The site on SAP18 from Cafeteria roenbergensis poses a mixed chemical problem. Nonpolar side chains, exposed strand backbone and charges of both signs lie close together, so a binder has to cover the greasy parts while accommodating the polar groups between them. The starting binder is a 73-residue minibinder with three helices. Every structure and effect described here comes from computational prediction, and none from a binding measurement.

Target sequence: MAAEPVDRLKVTPTLLRTFVWAGAADLTTSRYDRAPSRLPEGEVHLHVWSDATLRELAELVKAVCSSARQRAAVLHMSLAYPDRTGRFKLRAIGSPAAASAEEADSATLASVGYEAGDMLDVRVELVSGTPA

Starting binder sequence: SPPYEQYAERNYPRGELPSALAMAKTALEIAIRNYEEAKRAGASEKEIRRLKRNVERFRSLYEAIKRRVEAAQ

Predicted structure:
Amino acid sequence: MAAEPVDRLKVTPTLLRTFVWAGAADLTTSRYDRAPSRLPEGEVHLHVWSDATLRELAELVKAVCSSARQRAAVLHMSLAYPDRTGRFKLRAIGSPAAASAEEADSATLASVGYEAGDMLDVRVELVSGTPA
Amino acid sequence: SPPYEQYAERNYPRGELPSALAMAKTALEIAIRNYEEAKRAGASEKEIRRLKRNVERFRSLYEAIKRRVEAAQ
């Protein structure tokens, strides 16, 4: 969908298959390297339009995942999609904080190159200073 | 059938409807809260219009799922 189409105001959302997890950053891609084309655990479904911002995605993830609601959480977001060989590629698109918005969070799915069929990987990291 | 009902039918078989309804209601509440908070904070007119459109979109989704739940009862 192109940004700001006039007569396309009744565009329905796309189902964004989203995988939420915690762990070391260098494990992100290996979670998708499982043959035969197995997807990781932690799948949740978000309904999105192409003008959705990373902040809005963060709020939706927080609504469905308790670990993402922690005050010190940072939500590292990557688009996951298969290449021509069937292997998944992950491309980082941003890292909104769970508790506070920043200007970078206003990037939209369209602006980061989202295409229908792409999935979302969200790695939850608790940054230093987290209350016990 | 309206586009949002078709979307809901495609994505939510009858057995998943109660959880889908709860999720859609939560998403709508978040959209409304974001819209109201932006108005109180004095956000730009462009941002307020975008957030209002988002409320309308999530309301349409919520209502479509709700109608499917009611039809299944």

In the starting model, binder helix 1 and the loop after it lie against target T12 to L15, H47 and W49. Helix 2 meets the target helix bearing E59 and V64, while helix 3 reaches H47, W49 and the acidic D51 and E56. Each design is made from, and compared with, the best one so far, called the reference. All mutations are in the binder.

With Y4S+L51K, computed binding goes down sharply. In the reference, Y4 on helix 1 covers target T12, P13 and W49, a surface that serine is too small to span. L51 on helix 3 only grazes target E56, so lysine might have found a charge partner there, but the design has no reliable pose in which to check. Loss of the ring is a plausible cause, although the two mutations cannot be separated.

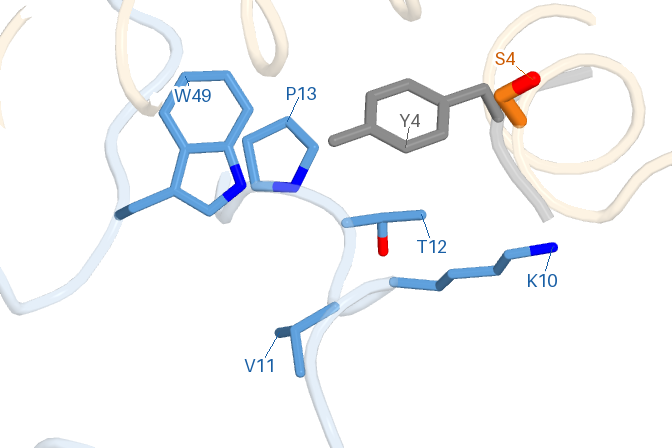
Y4S laid onto the reference pose near target T12, P13 and W49, with the old side chain gray, the new one orange and target residues blue. Only one of the repeated predictions is pictured each time, with dashes for its possible hydrogen bonds; a bond that most other predictions lack is treated as absent in the text.

Y12I+R57Y is expected to hurt binding. Y12, in the loop after helix 1, rests against target H47 and hydrogen-bonds to it, whereas isoleucine has neither a ring nor a polar group. R57 on helix 3 lies on target W49 and forms a salt bridge with D51, which neutral tyrosine cannot retain. The new placement is uncertain, so either loss could be responsible.

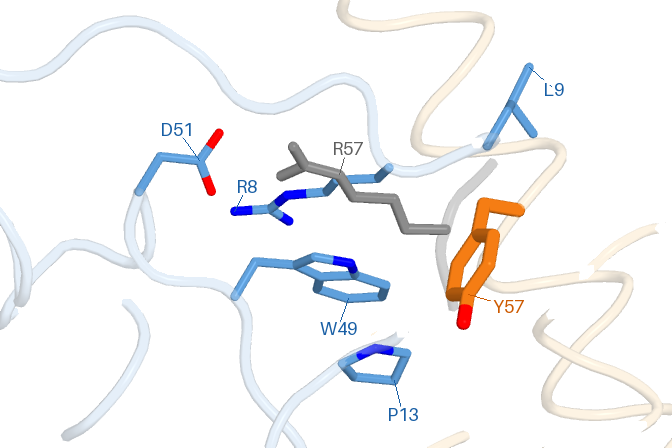
R57Y beside target R8, L9, W49 and D51.

For R50Q+L51E, the predicted drop in binding is large. Glutamine removes the charge with which R50 on helix 3 pairs with target E56, and glutamate at position 51 adds a negative charge near the same residue. No dependable complex emerges. The likely explanation is that an acidic patch of the target loses a partner and gains a repelling neighbor.

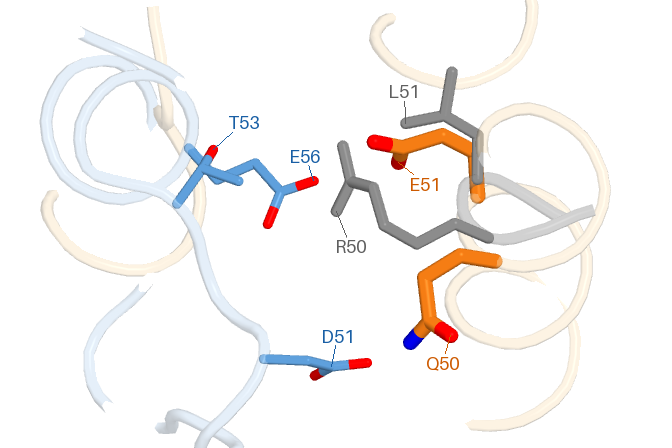
R50Q+L51E overlaid on the reference pose, with target D51, T53 and E56.

I30V+L61Q also sends computed binding far down. I30 on helix 2 leans on target E59, and L61 on helix 3 sits against target H47. Valine shortens the first side chain, while glutamine puts a polar amide in place of the second. Both plausibly weaken nonpolar packing, but the model is too unsure of the pose to show it.

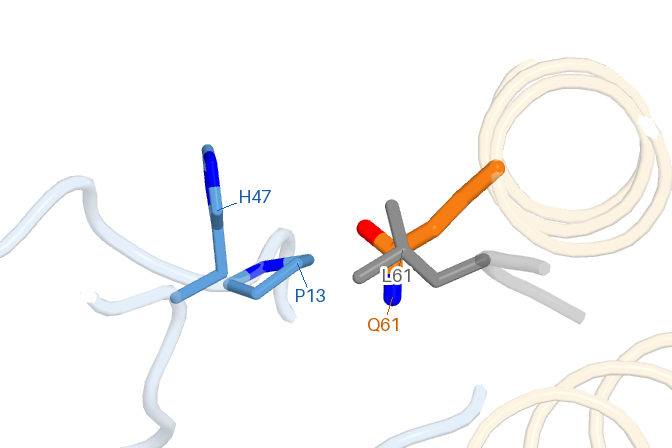
L61Q next to target P13 and H47.

Y4P+Y7F lowers computed binding. Y7 on helix 1 lies across target T12, P13, T14 and H47, and hydrogen-bonds to H47 and the backbone of L15. Phenylalanine keeps the ring but lacks the hydroxyl for those bonds, while proline removes the aromatic surface at position 4. With no trustworthy pose, the cost of each remains unknown.

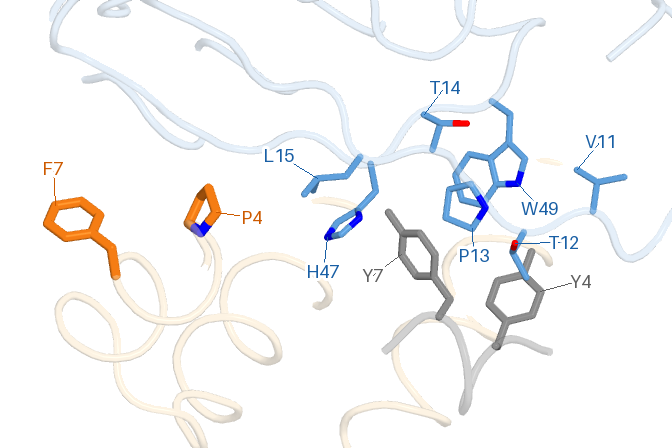
Y4P+Y7F placed on the reference pose, with target T12 to L15, H47 and W49.

The pair N11D+F58Y is expected to hurt as well. N11 on helix 1 touches target L15, and F58 on helix 3 touches target W49. Each mutation roughly preserves shape but adds polarity, a charge in one case and a hydroxyl in the other. Such groups are costly to shield from water without a partner, which may be why the binder finds no settled position.

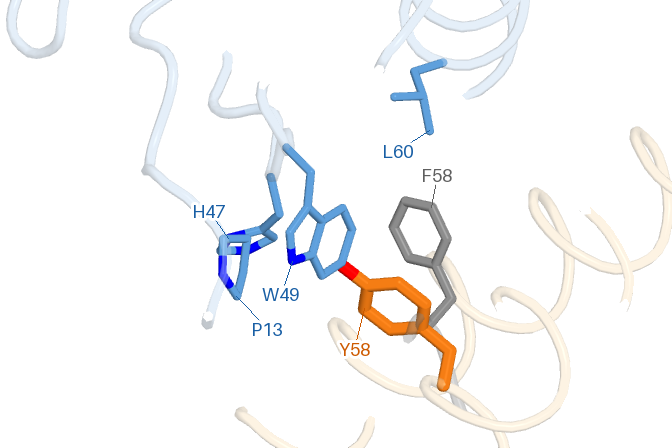
F58Y superimposed on the reference pose near target P13, H47, W49 and L60.

With Y4W+A27H, computed binding goes up, and this design becomes the reference. A27 on helix 2 hardly reaches target L60, whereas histidine contacts L46, H47 and L60 and hydrogen-bonds to the backbone of H47. W4 lies on target V11 and T12, shifted from the tyrosine's place over T12, P13 and W49. Elsewhere, binder F58 gains contact with target H47, and binder R33 loses its salt bridge to E59. Filling the space beside position 27 is an attractive explanation, although the tryptophan may contribute too.

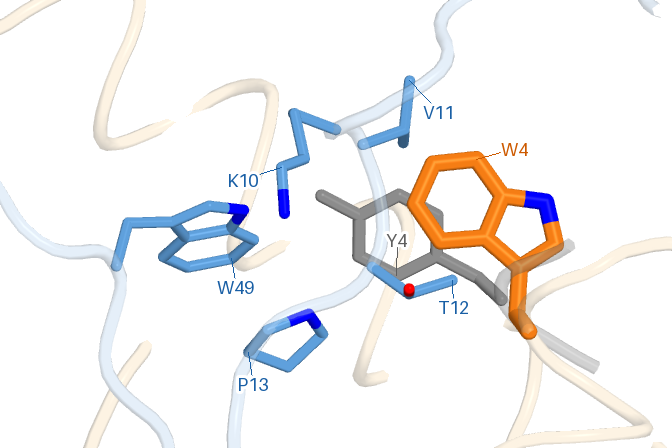
Y4W with target V11, T12, P13 and W49.

Y7Q+R57V is expected to hurt binding badly. Glutamine can form hydrogen bonds but lacks the broad face that Y7 presents to target T12 through T14 and H47. Valine is short and favors helices less than arginine, and it cannot replace the salt bridge from R57 to target D51. No reliable pose is available to apportion the loss.

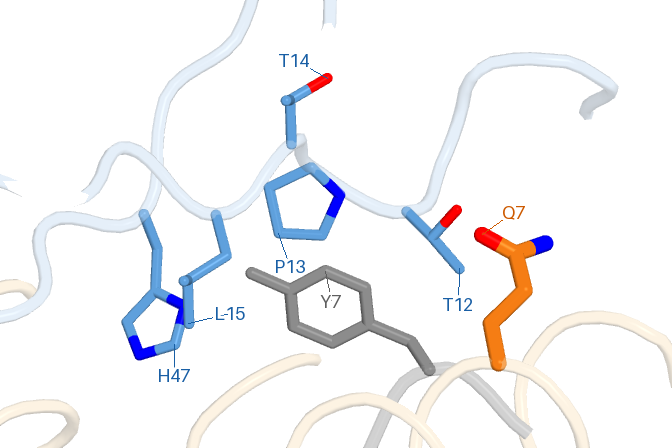
Y7Q laid onto the reference pose beside target T12 to L15 and H47.

Under Y7M+Y12A, computed binding falls steeply. Both tyrosines contact target H47 and hydrogen-bond to it in the reference. Methionine offers flexible nonpolar bulk and alanine only a methyl group, so neither reproduces that arrangement. The binder's placement becomes uncertain, consistent with H47 needing at least one of these partners.

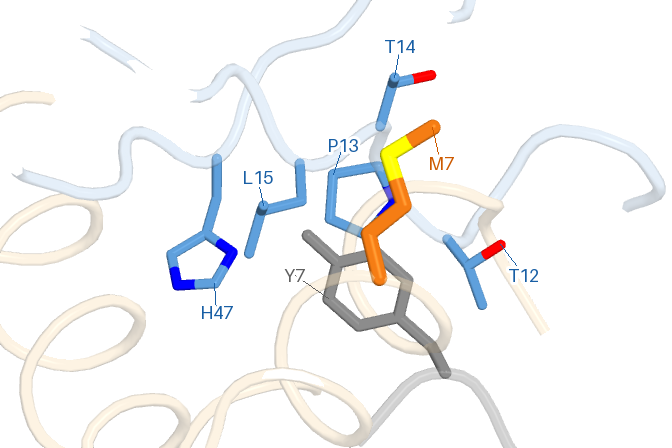
Y7M overlaid on the reference pose, with target T12 to L15 and H47.

W4T+H27A brings a large fall in computed binding. Threonine offers much less surface than W4 does to target V11 and T12, and alanine gives up the reach of H27 to target L46, H47 and L60. The model yields no convincing complex. Because the starting design also has A27, the result suggests that a large ring at position 4 matters in its own right.

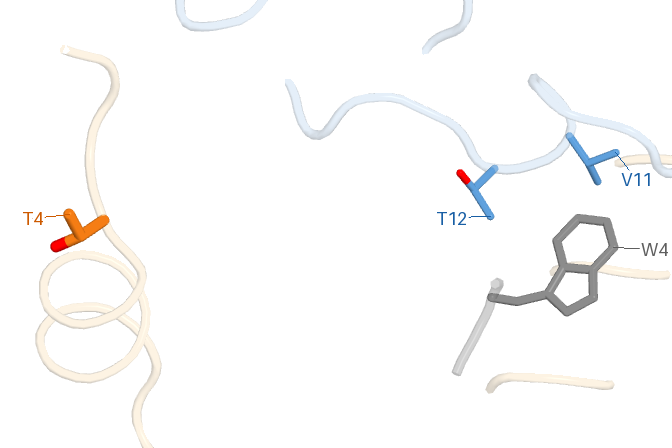
W4T placed on the reference pose near target V11 and T12.

Y12F+H27L is expected to hurt considerably. Phenylalanine lacks the hydroxyl with which Y12 bonds to target H47, and leucine cannot make the hydrogen bond from H27 to that residue's backbone. Leucine also replaces a flat ring with a branched group beside target L46 and L60. The pose is unresolved, leaving both polarity and shape as possible causes.

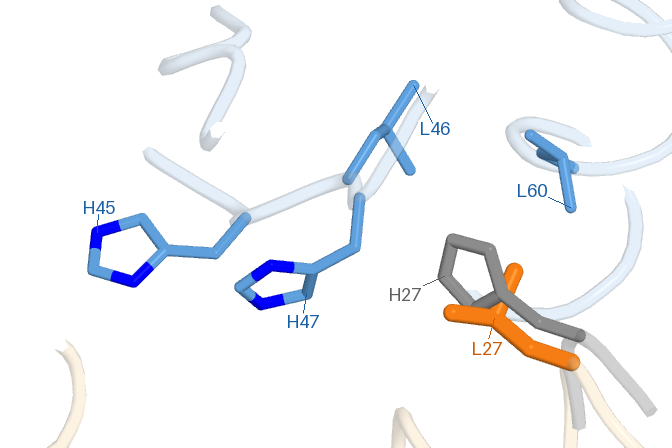
H27L among target H45, L46, H47 and L60.

With N11A+H27L, computed binding again goes far down, and no pose is dependable. Alanine trims the side chain that meets target L15, while leucine once more displaces the histidine ring. The shared mutation casts suspicion on L27, although each of its companions could be harmful independently.

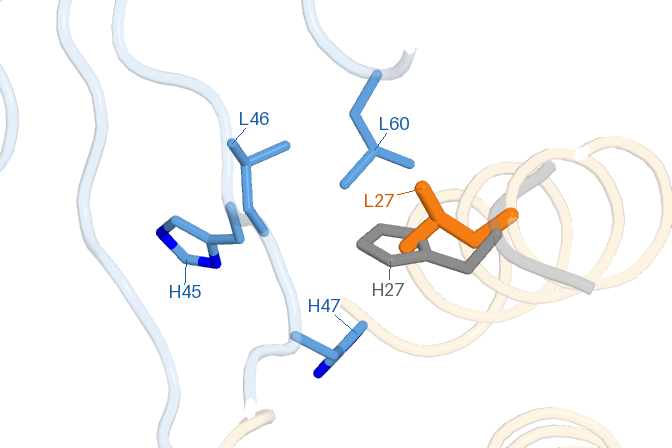
H27L superimposed on the reference pose, with target H45, L46, H47 and L60.

I30Y+S60L is expected to help, and it becomes the reference. Where I30 touches target E59 and L60, the longer tyrosine lies further along that helix, on K62 and A63. The lysine's hydrocarbon stem and the alanine's methyl are suitable surfaces for a ring. On binder helix 3, S60 has no lasting target contact, and leucine only brushes target L9.

The interface also rearranges. Binder R10 and Y12 gain hydrogen bonds to target T12 and H45 respectively, and binder M23 meets V44. Binder H27 leaves L46 and H47, and now touches V64 and bonds to the backbone of H45. The gain may therefore reflect the overall seating as much as either new side chain.

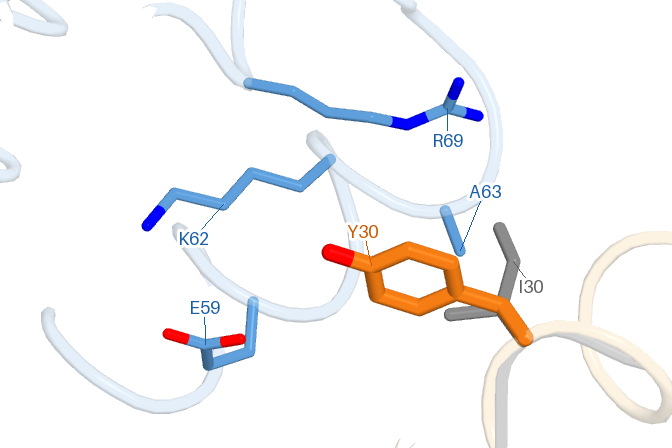
I30Y with the old binder laid onto the new pose, beside target E59, K62, A63 and R69.

R10Q+L60F takes computed binding down. Glutamine on helix 1 does not keep the hydrogen bond from R10 to target T12, and phenylalanine makes no persistent contact where leucine brushes target L9. Binder T26 gains a contact with target V64, which apparently does not compensate. The lost hydrogen bond is the more visible change, but its effect is not isolated.

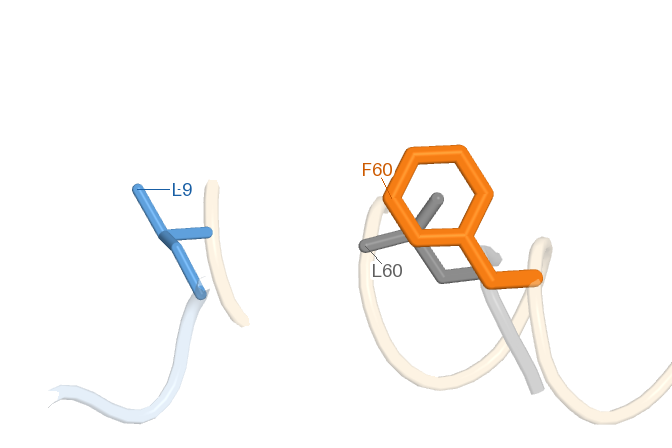
L60F near target L9.

With H27F+R57L, computed binding goes up strongly, and the design becomes the reference. Phenylalanine gives up the histidine's bond to the H45 backbone and nestles among target L46, H47, L60, A63 and V64. A flat nonpolar ring suits this largely hydrophobic hollow, and the leucine designs suggest that hydrophobicity alone may not suffice. In the outgoing reference, R57 lies on target R8 and W49, with its positive charge close to that of R8. Leucine keeps both contacts, adds L9 and removes the repulsion.

Further away, binder S44 gains hydrogen bonds to target E102, and binder E47 forms a salt bridge with R55. Binder Y12 and M23 lose their contacts with H45 and V44. Both mutations have a reasonable chemical case, and neither can take sole credit.

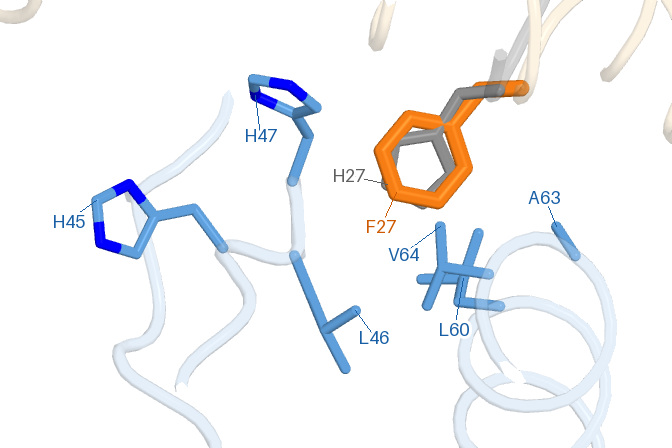
H27F surrounded by target L46, H47, L60, A63 and V64.

E47Y+R53Y, both on helix 3, is expected to hurt. E47 pairs with target R55 and touches E102, despite lying near the like charges of E59 and E102. Tyrosine there makes no stable contact, and the bonds from binder S44 to E102 disappear. Y53 retains the arginine's contact with target L9 and adds packing on R8 and a bond to its backbone. Binder Y12 and M23 also pick up contacts, so the decline probably arises from the losses around position 47.

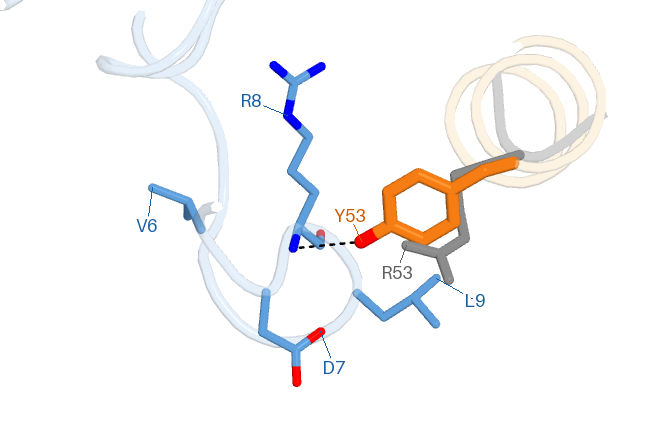
R53Y alongside target V6 to L9.

R33E+R53N leaves computed binding about level, and the reference stays. R33 on helix 2 lies near the like charge of target R69, but glutamate forms no steady interaction in its place. Asparagine loses the contact of R53 with target L9, while binder Y12 gains one with L15. Either these positions matter little or their effects cancel.

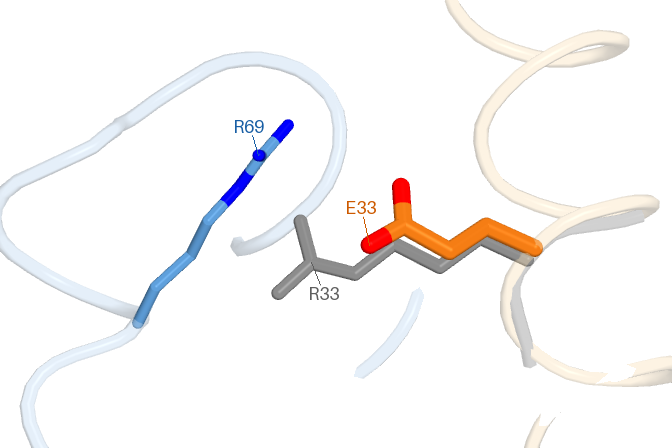
R33E near target R69.

The best design overall carries Y4W+A27F+I30Y+R57L+S60L. Its computed binding is far above that of the start, and its interface is predicted with confidence.

Final binder sequence: SPPWEQYAERNYPRGELPSALAMAKTFLEYAIRNYEEAKRAGASEKEIRRLKRNVELFRLLYEAIKRRVEAAQ

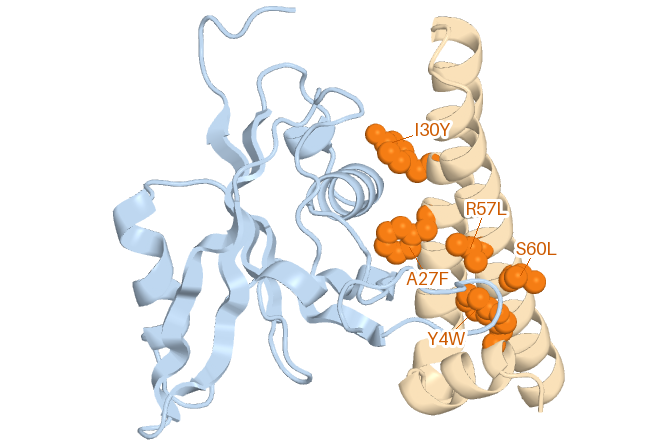
The final complex, with the target pale blue, the binder pale orange and side chains that differ from the start as orange spheres.

The predictions favor a binder that covers the center of this site with rings, though paired mutations make each assignment an inference. Position 27 suits phenylalanine in the hollow formed by target L46, H47, L60, A63 and V64. Position 4 suits a large aromatic, with tryptophan finally resting on target T12, P13 and W49, and position 30 suits tyrosine along K62, A63 and R69. Target H47 is best served by keeping binder Y7, with its hydrogen bond, together with Y12, F58 and L61. Binder N11 remains against target L15, and position 57 favors leucine beside R8, L9 and W49.

At the edge, the predictions favor matched polar groups: binder R50 with target E56 and E59, E47 with R55, and S44 with E102. Positions 33 and 53 appear more tolerant. The changes to avoid are shrinking position 4, replacing Y7 or Y12, putting leucine at 27, adding polarity at 58 or 61, and turning an acidic face toward target E56.